# Antibody Fv mutations against a ribonuclease P protein

The target is the ribonuclease P protein component from a candidate division KSB1 bacterium: MHSAKLYSLKAGERLRGRKEFDELFQKGKRLTGKFVVIYYLPNNKRKVGFTVSKHYRRAVDRNRIKRLLREVYRQNKTLFKGRFIFFAKYSKPLPQYSQILADVLTLGQQIENH

The starting Fv, numbered sequentially along each chain, is: VH: EVQLQESGPSLVKPSQTLSLTCSVTGDSISTRYWSWIRKFPGNKLEYMGYIGGSGNTYYHPSLKSRISITRDTSKNQHYLQLSSVTTEDTATYYCANFNPEYWGEGTLVTVSA VL: DIVLTQSPATLSVTPGDSVSLSCRASQSIDNSLHWYQQKSHESPRLLIKYATQLQSGIPSRFSGSGSGTDFTLSINSVETEDFGMYFCQQLVSLNRTFGGGTKLEIK

Structure prediction before any mutation:
């Protein structure tokens, strides 16, 4: 395991409030996989948000999927410089870590400097 | 520009361990995911697995008991080890990035008594 | 696991012909499919990303279509440098499975 600082998710790194989210949804580059959509704008500081489809009706399911998104991002922060929203699309059955990881890694390779 | 080059022995005896090196230039291996893929005689491709920036790995289930992918970030190299080889492991071995978009030139490894 | 079936196994054509190569997935993969070309003695080359997105540097005579389970790679007016193997690859699972390939050869 690398240093805890390298893989931590700090409060200052999170997108805050409707305005920051709306800017990315409206102006961000949109990359779509089977399970995950990534919205991206360049920035010299990291900012990240995690959202899920409203079609997940149970709070426990939404919270579980958000936790999977956060963990995939946390373990792969070096791939993601700038401002991001990670959105989990509706999937039945619920997406597993490996499915979210596959999408995030494949889409992330498209973002890096192009 | 990212460039990848495979190196290692071209001939391995059955039951031995196949060991290959991928040397990467133009990018740091510690910030990316890197793949091993092989092509069998008969033009079949198999995705073998990857190593990520934190050293985390994934292996194709059919190889999981025999495969190891490791790295040395100071040399900017990653390595494939495949144990207990048989003639069925004869293939051209490629290292590549994750997509994959960038591929090494490939190295033919023949497993023969 | 996801199985990709490519057809035909071999396609014999004359330069100038337009051709279509098929890749069928055993379950829906939406648009999460790449196409590759591999000529003799060369490494694979990425042609099409996410079923339809032409990779930079690839001639416009190549195109991809389809989604879900049925995908097509089309080559409009085959050129002599296009002969070789063509593979599809699924991106949904970490196994990142390739299809069995289609050999495009001169008639």
């Amino acid at each position: 395991m690398h240093s805890a600082k390298l893989y931590s998710l700090k409060a200052g790194e999170r997108l805050r409030g409707r305005k920051e989210f709306d800017e990315l949804f409206q102006k961000g580059k949109r990359l779509t996989g089977k399970f995950v959509v990534i919205y991206y704008l360049p920035n010299n500081k990291r900012k990240v948000g995690f959202t899920v489809s409203k079609h997940y009706r149970r709070a426990v399911d939404r919270n579980r999927i958000k936790r999977l998104l956060r963990e995939v991002y946390r373990q792969n922060k070096t791939l993601f410089k700038g401002r991001f929203i990670f959105f989990a699309k509706y999937s039945k059955p619920l997406p597993q870590y490996s499915q979210i990881l596959a999408d995030v890694l494949t889409l992330g390779q498209q973002i890096e400097n192009h | 520009e990212v460039q990848l080059q495979e190196s290692g022995p071209s001939l391995v005896k059955p039951s031995q361990t196949l060991s290959l090196t991928c040397s990467v230039t133009g990018d740091s291996i510690s910030t990316r995911y890197w793949s091993w893929i092989r092509k069998f005689p008969g033009n079949k491709l198999e995705y073998m697995g990857y190593i990520g920036g934190s050293g985390n790995t994934y292996y194709h289930p059919s190889l999981k008991s025999r495969i190891s992918i490791t790295r040395d970030t100071s040399k900017n190299q990653h390595y494939l080890q495949l144990s207990s080889v048989t003639t069925e492991d004869t293939a051209t071995y490629y290292c590549a990035n994750f997509n994959p978009e960038y591929w090494g030139e490939g190295t033919l490894v023949t497993v023969s008594a | 696991d996801i199985v990709l079936t490519q057809s035909p196994a071999t396609l014999s054509v004359t330069p100038g012909d337009s051709v279509s190569l098929s890749c069928r997935a055993s379950q829906s993969i939406d648009n999460s499919l790449h196409w590759y070309q591999q000529k003799s003695h060369e490494s694979p080359r990425l042609l099409i990303k996410y079923a339809t997105q032409l990779q930079s540097g690839i001639p416009s005579r190549f195109s991809g279509s389809g989604s879900g389970t049925d995908f097509t790679l089309s080559i409009n007016s085959v050129e002599t440098e296009d002969f070789g193997m063509y593979f599809c690859q699924q991106l949904v699972s970490l196994n990142r499975t390739f299809g069995g390939g289609t050999k495009l050869e001169i008639k």

All structures and binding changes here are computed predictions, not measurements.

## 1. VL Y50F

What happens when VL Y50F removes a hydroxyl from CDR-L2?

The mutation is computed to be favorable and is carried forward. Like tyrosine, VL Phe50 packs against the target's helical Thr106, Leu107 and Gln110, suggesting that the ring is what this patch needs. VL Leu91 also gains packing on target Thr106, while VH Tyr33 loses its packing on target Asn76.

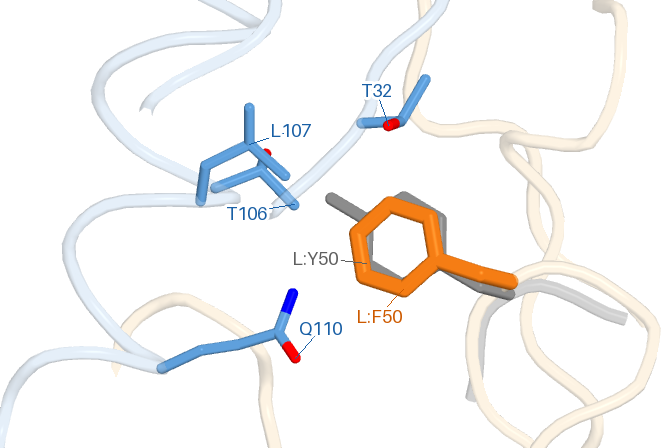
VL Y50F near target Thr106, Leu107 and Gln110, with the old side chain gray, the new one orange and target residues blue. Dashes in these pictures mark polar contacts in a single prediction; the discussion ignores those that don't recur across predictions.

## 2. VL S93I

How does VL S93I in CDR-L3 compare with the incumbent?

It brings a large predicted loss and is dropped. VL Ser93 only grazes target Ala102, and with isoleucine the complex cannot be modelled reliably. A bulky, branched side chain may distort the loop.

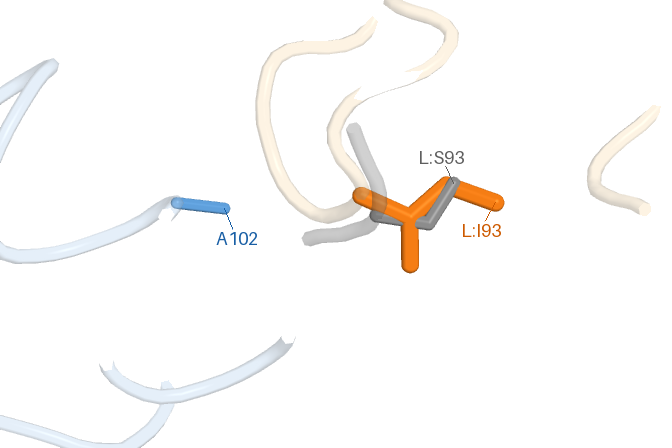
VL S93I beside target Ala102.

## 3. VL S32Q

What does a longer polar side chain, VL S32Q, do in CDR-L1?

This candidate is expected to be a stronger binder and becomes the incumbent. Serine merely brushes target Gly33 and Lys34, whereas glutamine packs on Gly33 and hydrogen-bonds to the backbone of target Thr32. Its extra reach probably puts the amide within bonding distance. VH Glu101 also gains a hydrogen bond to target Asn113.

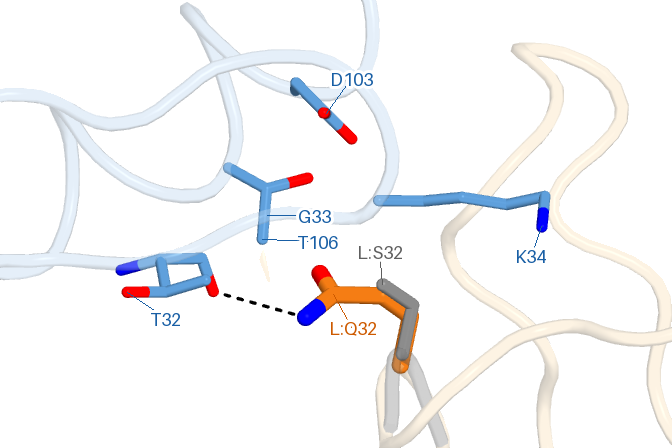
VL S32Q with target Thr32, Gly33 and Lys34.

## 4. VL I29W

How does CDR-L1 respond to VL I29W?

The result is a predicted loss, so isoleucine stays. It lightly touches target Lys34, while tryptophan finds no lasting contact. Neighboring VL Asp30 loses its packing and salt bridge with that lysine, and VL Leu94 slips off target Ser98. The large ring plausibly reshapes the loop.

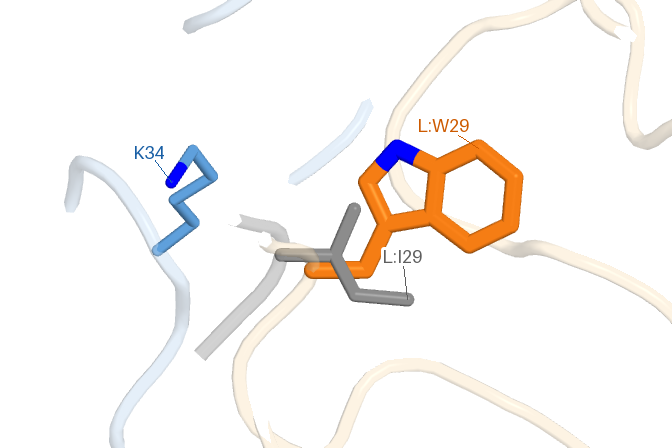
VL I29W near target Lys34.

## 5. VH Y33W + VH E101L + VL S93V

What is the joint effect of VH Y33W + VH E101L + VL S93V?

The combination is computed to be strongly unfavorable and is discarded. In CDR-H1, VH Trp33 keeps the packing on target Leu79 and Leu105 but trades a hydrogen bond to Asn76 for packing. In CDR-H3, VH Leu101 cannot make glutamate's hydrogen bond to target Asn113. VL Val93, like serine, hardly meets target Ala102, and VL Leu94 loses target Ser98. The missing hydrogen bonds may matter, but this candidate cannot apportion the blame.

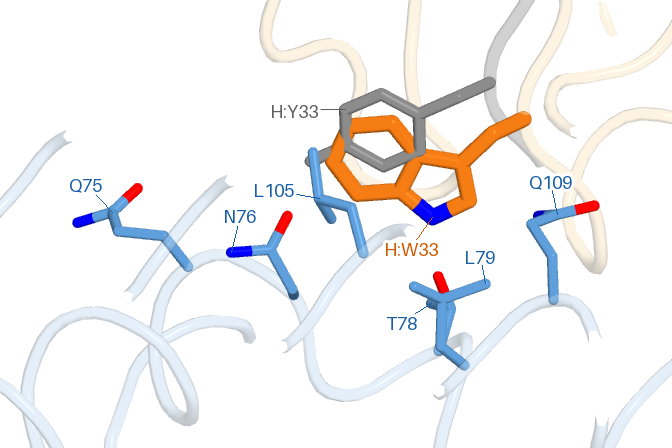
VH Y33W with target Asn76, Leu79 and Leu105.

## 6. VL V92W

What follows from VL V92W in CDR-L3?

A much weaker binder is expected, and valine is kept. VL Val92 packs against Lys34 and Phe35 in a target loop, while the tryptophan variant has no dependable binding arrangement. The indole may be too large for that space.

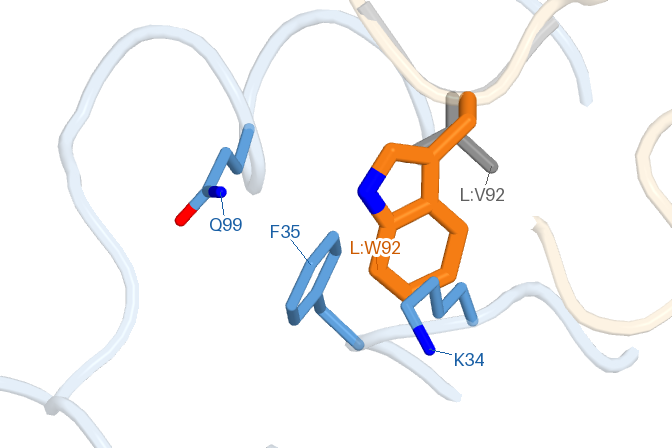
VL V92W laid onto the earlier design's pose, near target Lys34, Phe35 and Gln99.

## 7. VH Y50H

How does VH Y50H in CDR-H2 fare?

It is computed to be unfavorable, leaving the incumbent in place. VH Tyr50 packs on target Leu105, which histidine scarcely reaches. A smaller, more polar ring is probably a poorer partner for leucine. Hydrogen bonds from VH Ser54 to target Tyr7 and from VH Glu101 to target Asn113 also disappear.

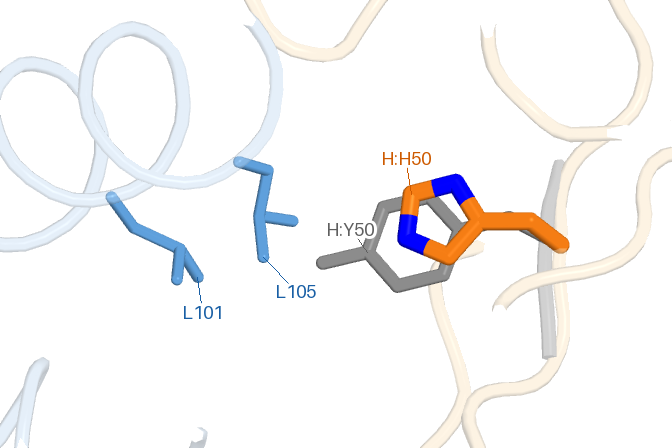
VH Y50H beside target Leu101 and Leu105.

## 8. VH E101R + VL L94Y + VL R96M

What does VH E101R + VL L94Y + VL R96M do across both CDR3 loops?

It produces a large predicted loss and is set aside. In the incumbent, VH Glu101 hydrogen-bonds to target Asn113, VL Leu94 packs on target Ser98, Leu101 and Ala102, and VL Arg96 hydrogen-bonds to target Thr106. The candidate yields no trustworthy complex, so the charge reversal, the added bulk and the removed hydrogen-bond donor cannot be judged separately.

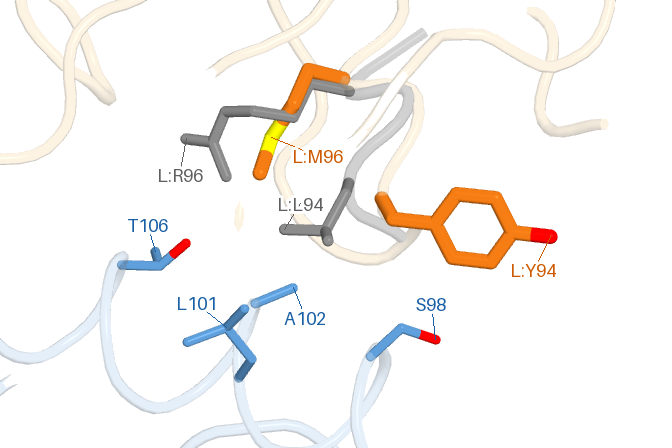
VL L94Y + VL R96M with target Ser98, Leu101, Ala102 and Thr106.

## 9. VL L94P

What about VL L94P, a single change in CDR-L3?

This candidate is expected to be a far weaker binder, so leucine remains. VL Leu94 lies against the target helix at Ser98, Leu101 and Ala102, and with proline the placement of the Fv becomes uncertain. Proline has less reach and constrains the backbone, either of which could spoil the fit.

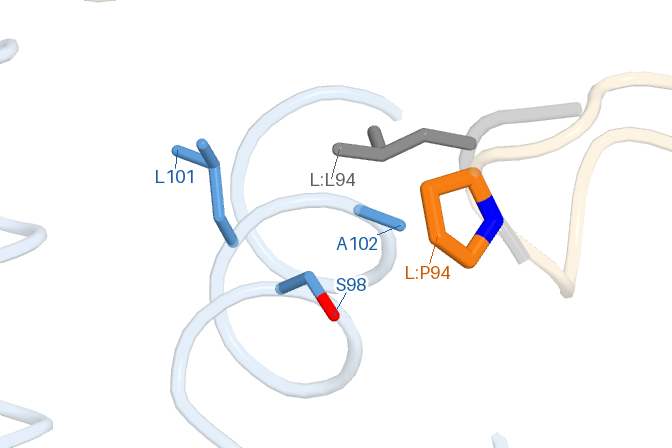
VL L94P against target Ser98, Leu101 and Ala102.

## 10. VL D30G

What happens when VL D30G removes a CDR-L1 side chain?

There is a predicted loss, and the incumbent stands. VL Asp30 packs on target Lys34 and forms salt bridges with both Lys34 and Lys89. Glycine retains only a glancing contact with Lys34, and VL Leu91 loses its packing on target Thr106. Charge, packing or added flexibility could each account for the result.

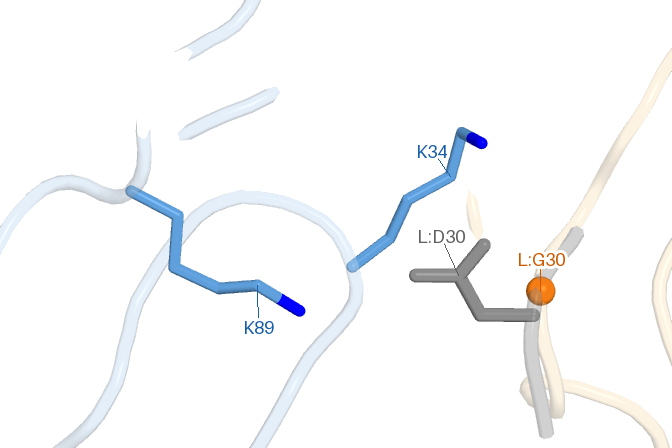
VL D30G near target Lys34 and Lys89.

## 11. VL D30N

How does an amide, VL D30N, perform at the same position?

It is also computed to be unfavorable, and aspartate stays. Asparagine preserves the packing on target Lys34 but forms neither salt bridge. Together with the glycine result, this suggests that the lysine pair favors a negative charge. VH Arg32 and VH Glu101 also lose their contacts with target Glu112 and Asn113, respectively, which may contribute.

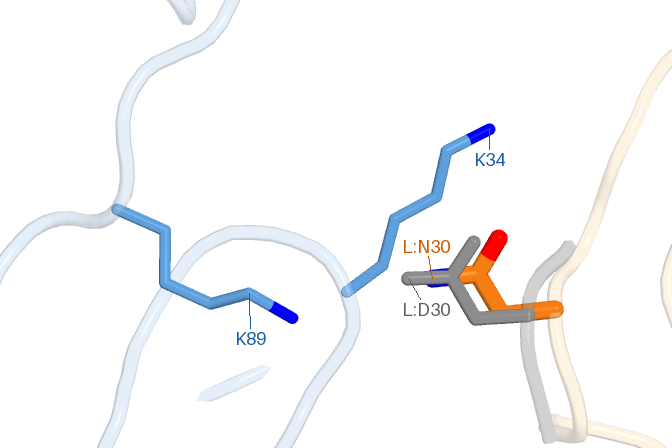
VL D30N near target Lys34 and Lys89.

## 12. VH Y33W

What does VH Y33W do by itself?

Alone, it gives a large predicted loss and is rejected. Tryptophan packs on target Asn76, Leu79 and Leu105 but lacks tyrosine's hydrogen bond to Asn76. VH Arg32 loses packing on target Glu112, and the hydrogen bonds to target Tyr7 and Asn113 vanish. Tyrosine's size and hydroxyl seem better suited here. This mutation could explain candidate 5, though that does not clear the other two.

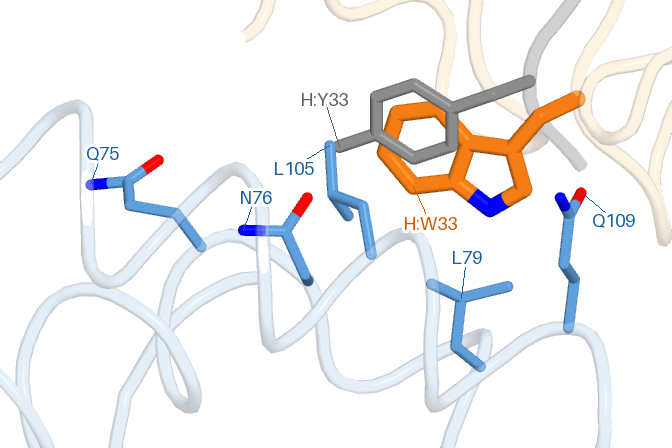
VH Y33W with target Asn76, Leu79 and Leu105.

## 13. VL N31K

What comes of adding a positive charge to CDR-L1 with VL N31K?

The outcome is a predicted gain, and this candidate becomes the incumbent. Asparagine just brushes target Thr32, and lysine has no consistent target partner. VH Arg32 loses its packing and salt bridge with target Glu112, and VH Glu101 its hydrogen bond to target Asn113. The contacts do not explain the improvement.

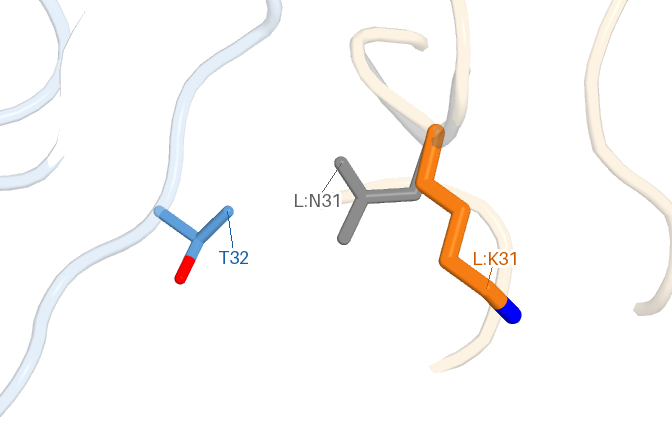
VL N31K near target Thr32.

## 14. VH I29V

What is the effect of trimming a CDR-H1 side chain with VH I29V?

Predicted binding is essentially unchanged, so the incumbent is retained. Neither residue keeps contact with the target, and the loop apparently tolerates one carbon fewer.

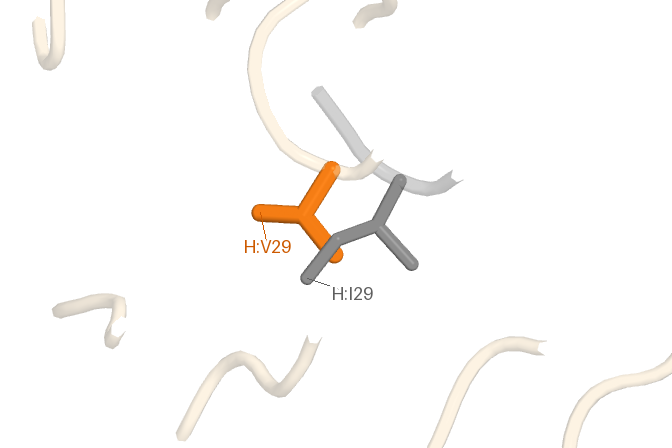
VH I29V, with no target residue close enough to be drawn.

## 15. VH I29V + VL I29V + VL N95L

How do the mutations VH I29V + VL I29V + VL N95L act together?

The candidate is expected to be a stronger binder, and all three are kept. None of the new side chains steadily contacts the target; of the old ones, only VL Ile29 grazed it, at Lys34. Elsewhere, VH Arg32 regains its packing and salt bridge with target Glu112, and VH Asn97 now packs on target Gln109. VH Tyr50 loses packing on target Leu105, VH Phe98 loses packing on target Gln109, and VL Asp30 loses its salt bridge to target Lys34.

The effect is probably indirect, through loop shape. VH I29V was neutral alone, which points toward the VL mutations or the combination, but neither VL mutation is isolated.

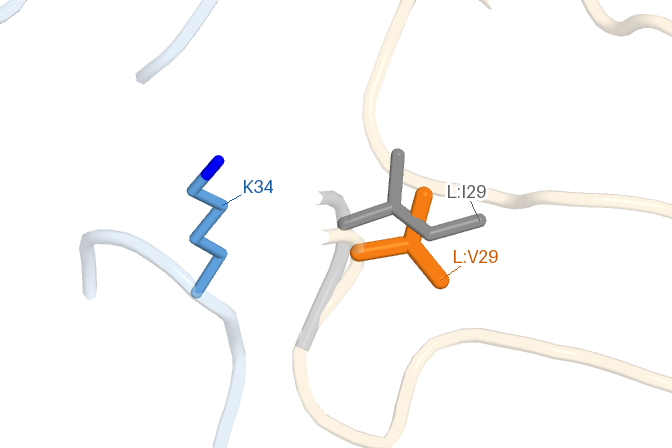
VL I29V near target Lys34.

## What this target wants from a binder

The best design is candidate 15, which carries VH I29V + VL I29V + VL N31K + VL S32Q + VL Y50F + VL N95L. It has a confidently modelled interface and is expected to be a much stronger binder than the starting Fv.

Its sequence is: VH: EVQLQESGPSLVKPSQTLSLTCSVTGDSVSTRYWSWIRKFPGNKLEYMGYIGGSGNTYYHPSLKSRISITRDTSKNQHYLQLSSVTTEDTATYYCANFNPEYWGEGTLVTVSA VL: DIVLTQSPATLSVTPGDSVSLSCRASQSVDKQLHWYQQKSHESPRLLIKFATQLQSGIPSRFSGSGSGTDFTLSINSVETEDFGMYFCQQLVSLLRTFGGGTKLEIK

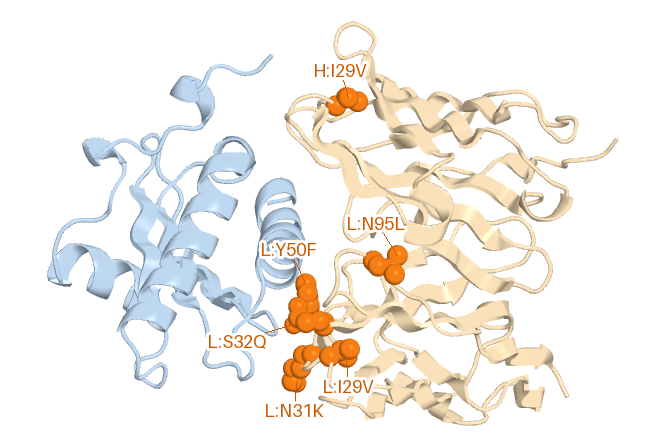
The final complex, with the target pale blue, the binder pale orange and side chains that differ from the start as orange spheres.

Along the target helix from Ser98 to Glu112, the predictions favor hydrophobic packing: phenylalanine at VL 50 against Thr106, Leu107 and Gln110, and leucine at VL 94 against Ser98, Leu101 and Ala102. They favor tyrosine at VH 33, which packs on target Leu79 and Leu105 while hydrogen-bonding to Asn76, and tyrosine over histidine at VH 50.

The final model also has VH Phe98 on target Leu105 and Thr106. VH Asn99, VH Glu101, VL Lys49 and VL Arg96 share the hydrogen bonding to target Thr106, Gln109 and Gln110, and VH Arg32 pairs with target Glu112. None of these positions is mutated alone, so their preferences are less certain.

Around the target's Lys34 loop and Lys89, the predictions favor aspartate at VL 30, glutamine's polar reach at VL 32 and a compact valine at VL 92. Lysine at VL 31 is favored without a clear contact to explain it.

They disfavor tryptophan at VH 33, VL 29 and VL 92, isoleucine in place of the small VL Ser93, proline at VL 94, and removing the negative charge at VL 30.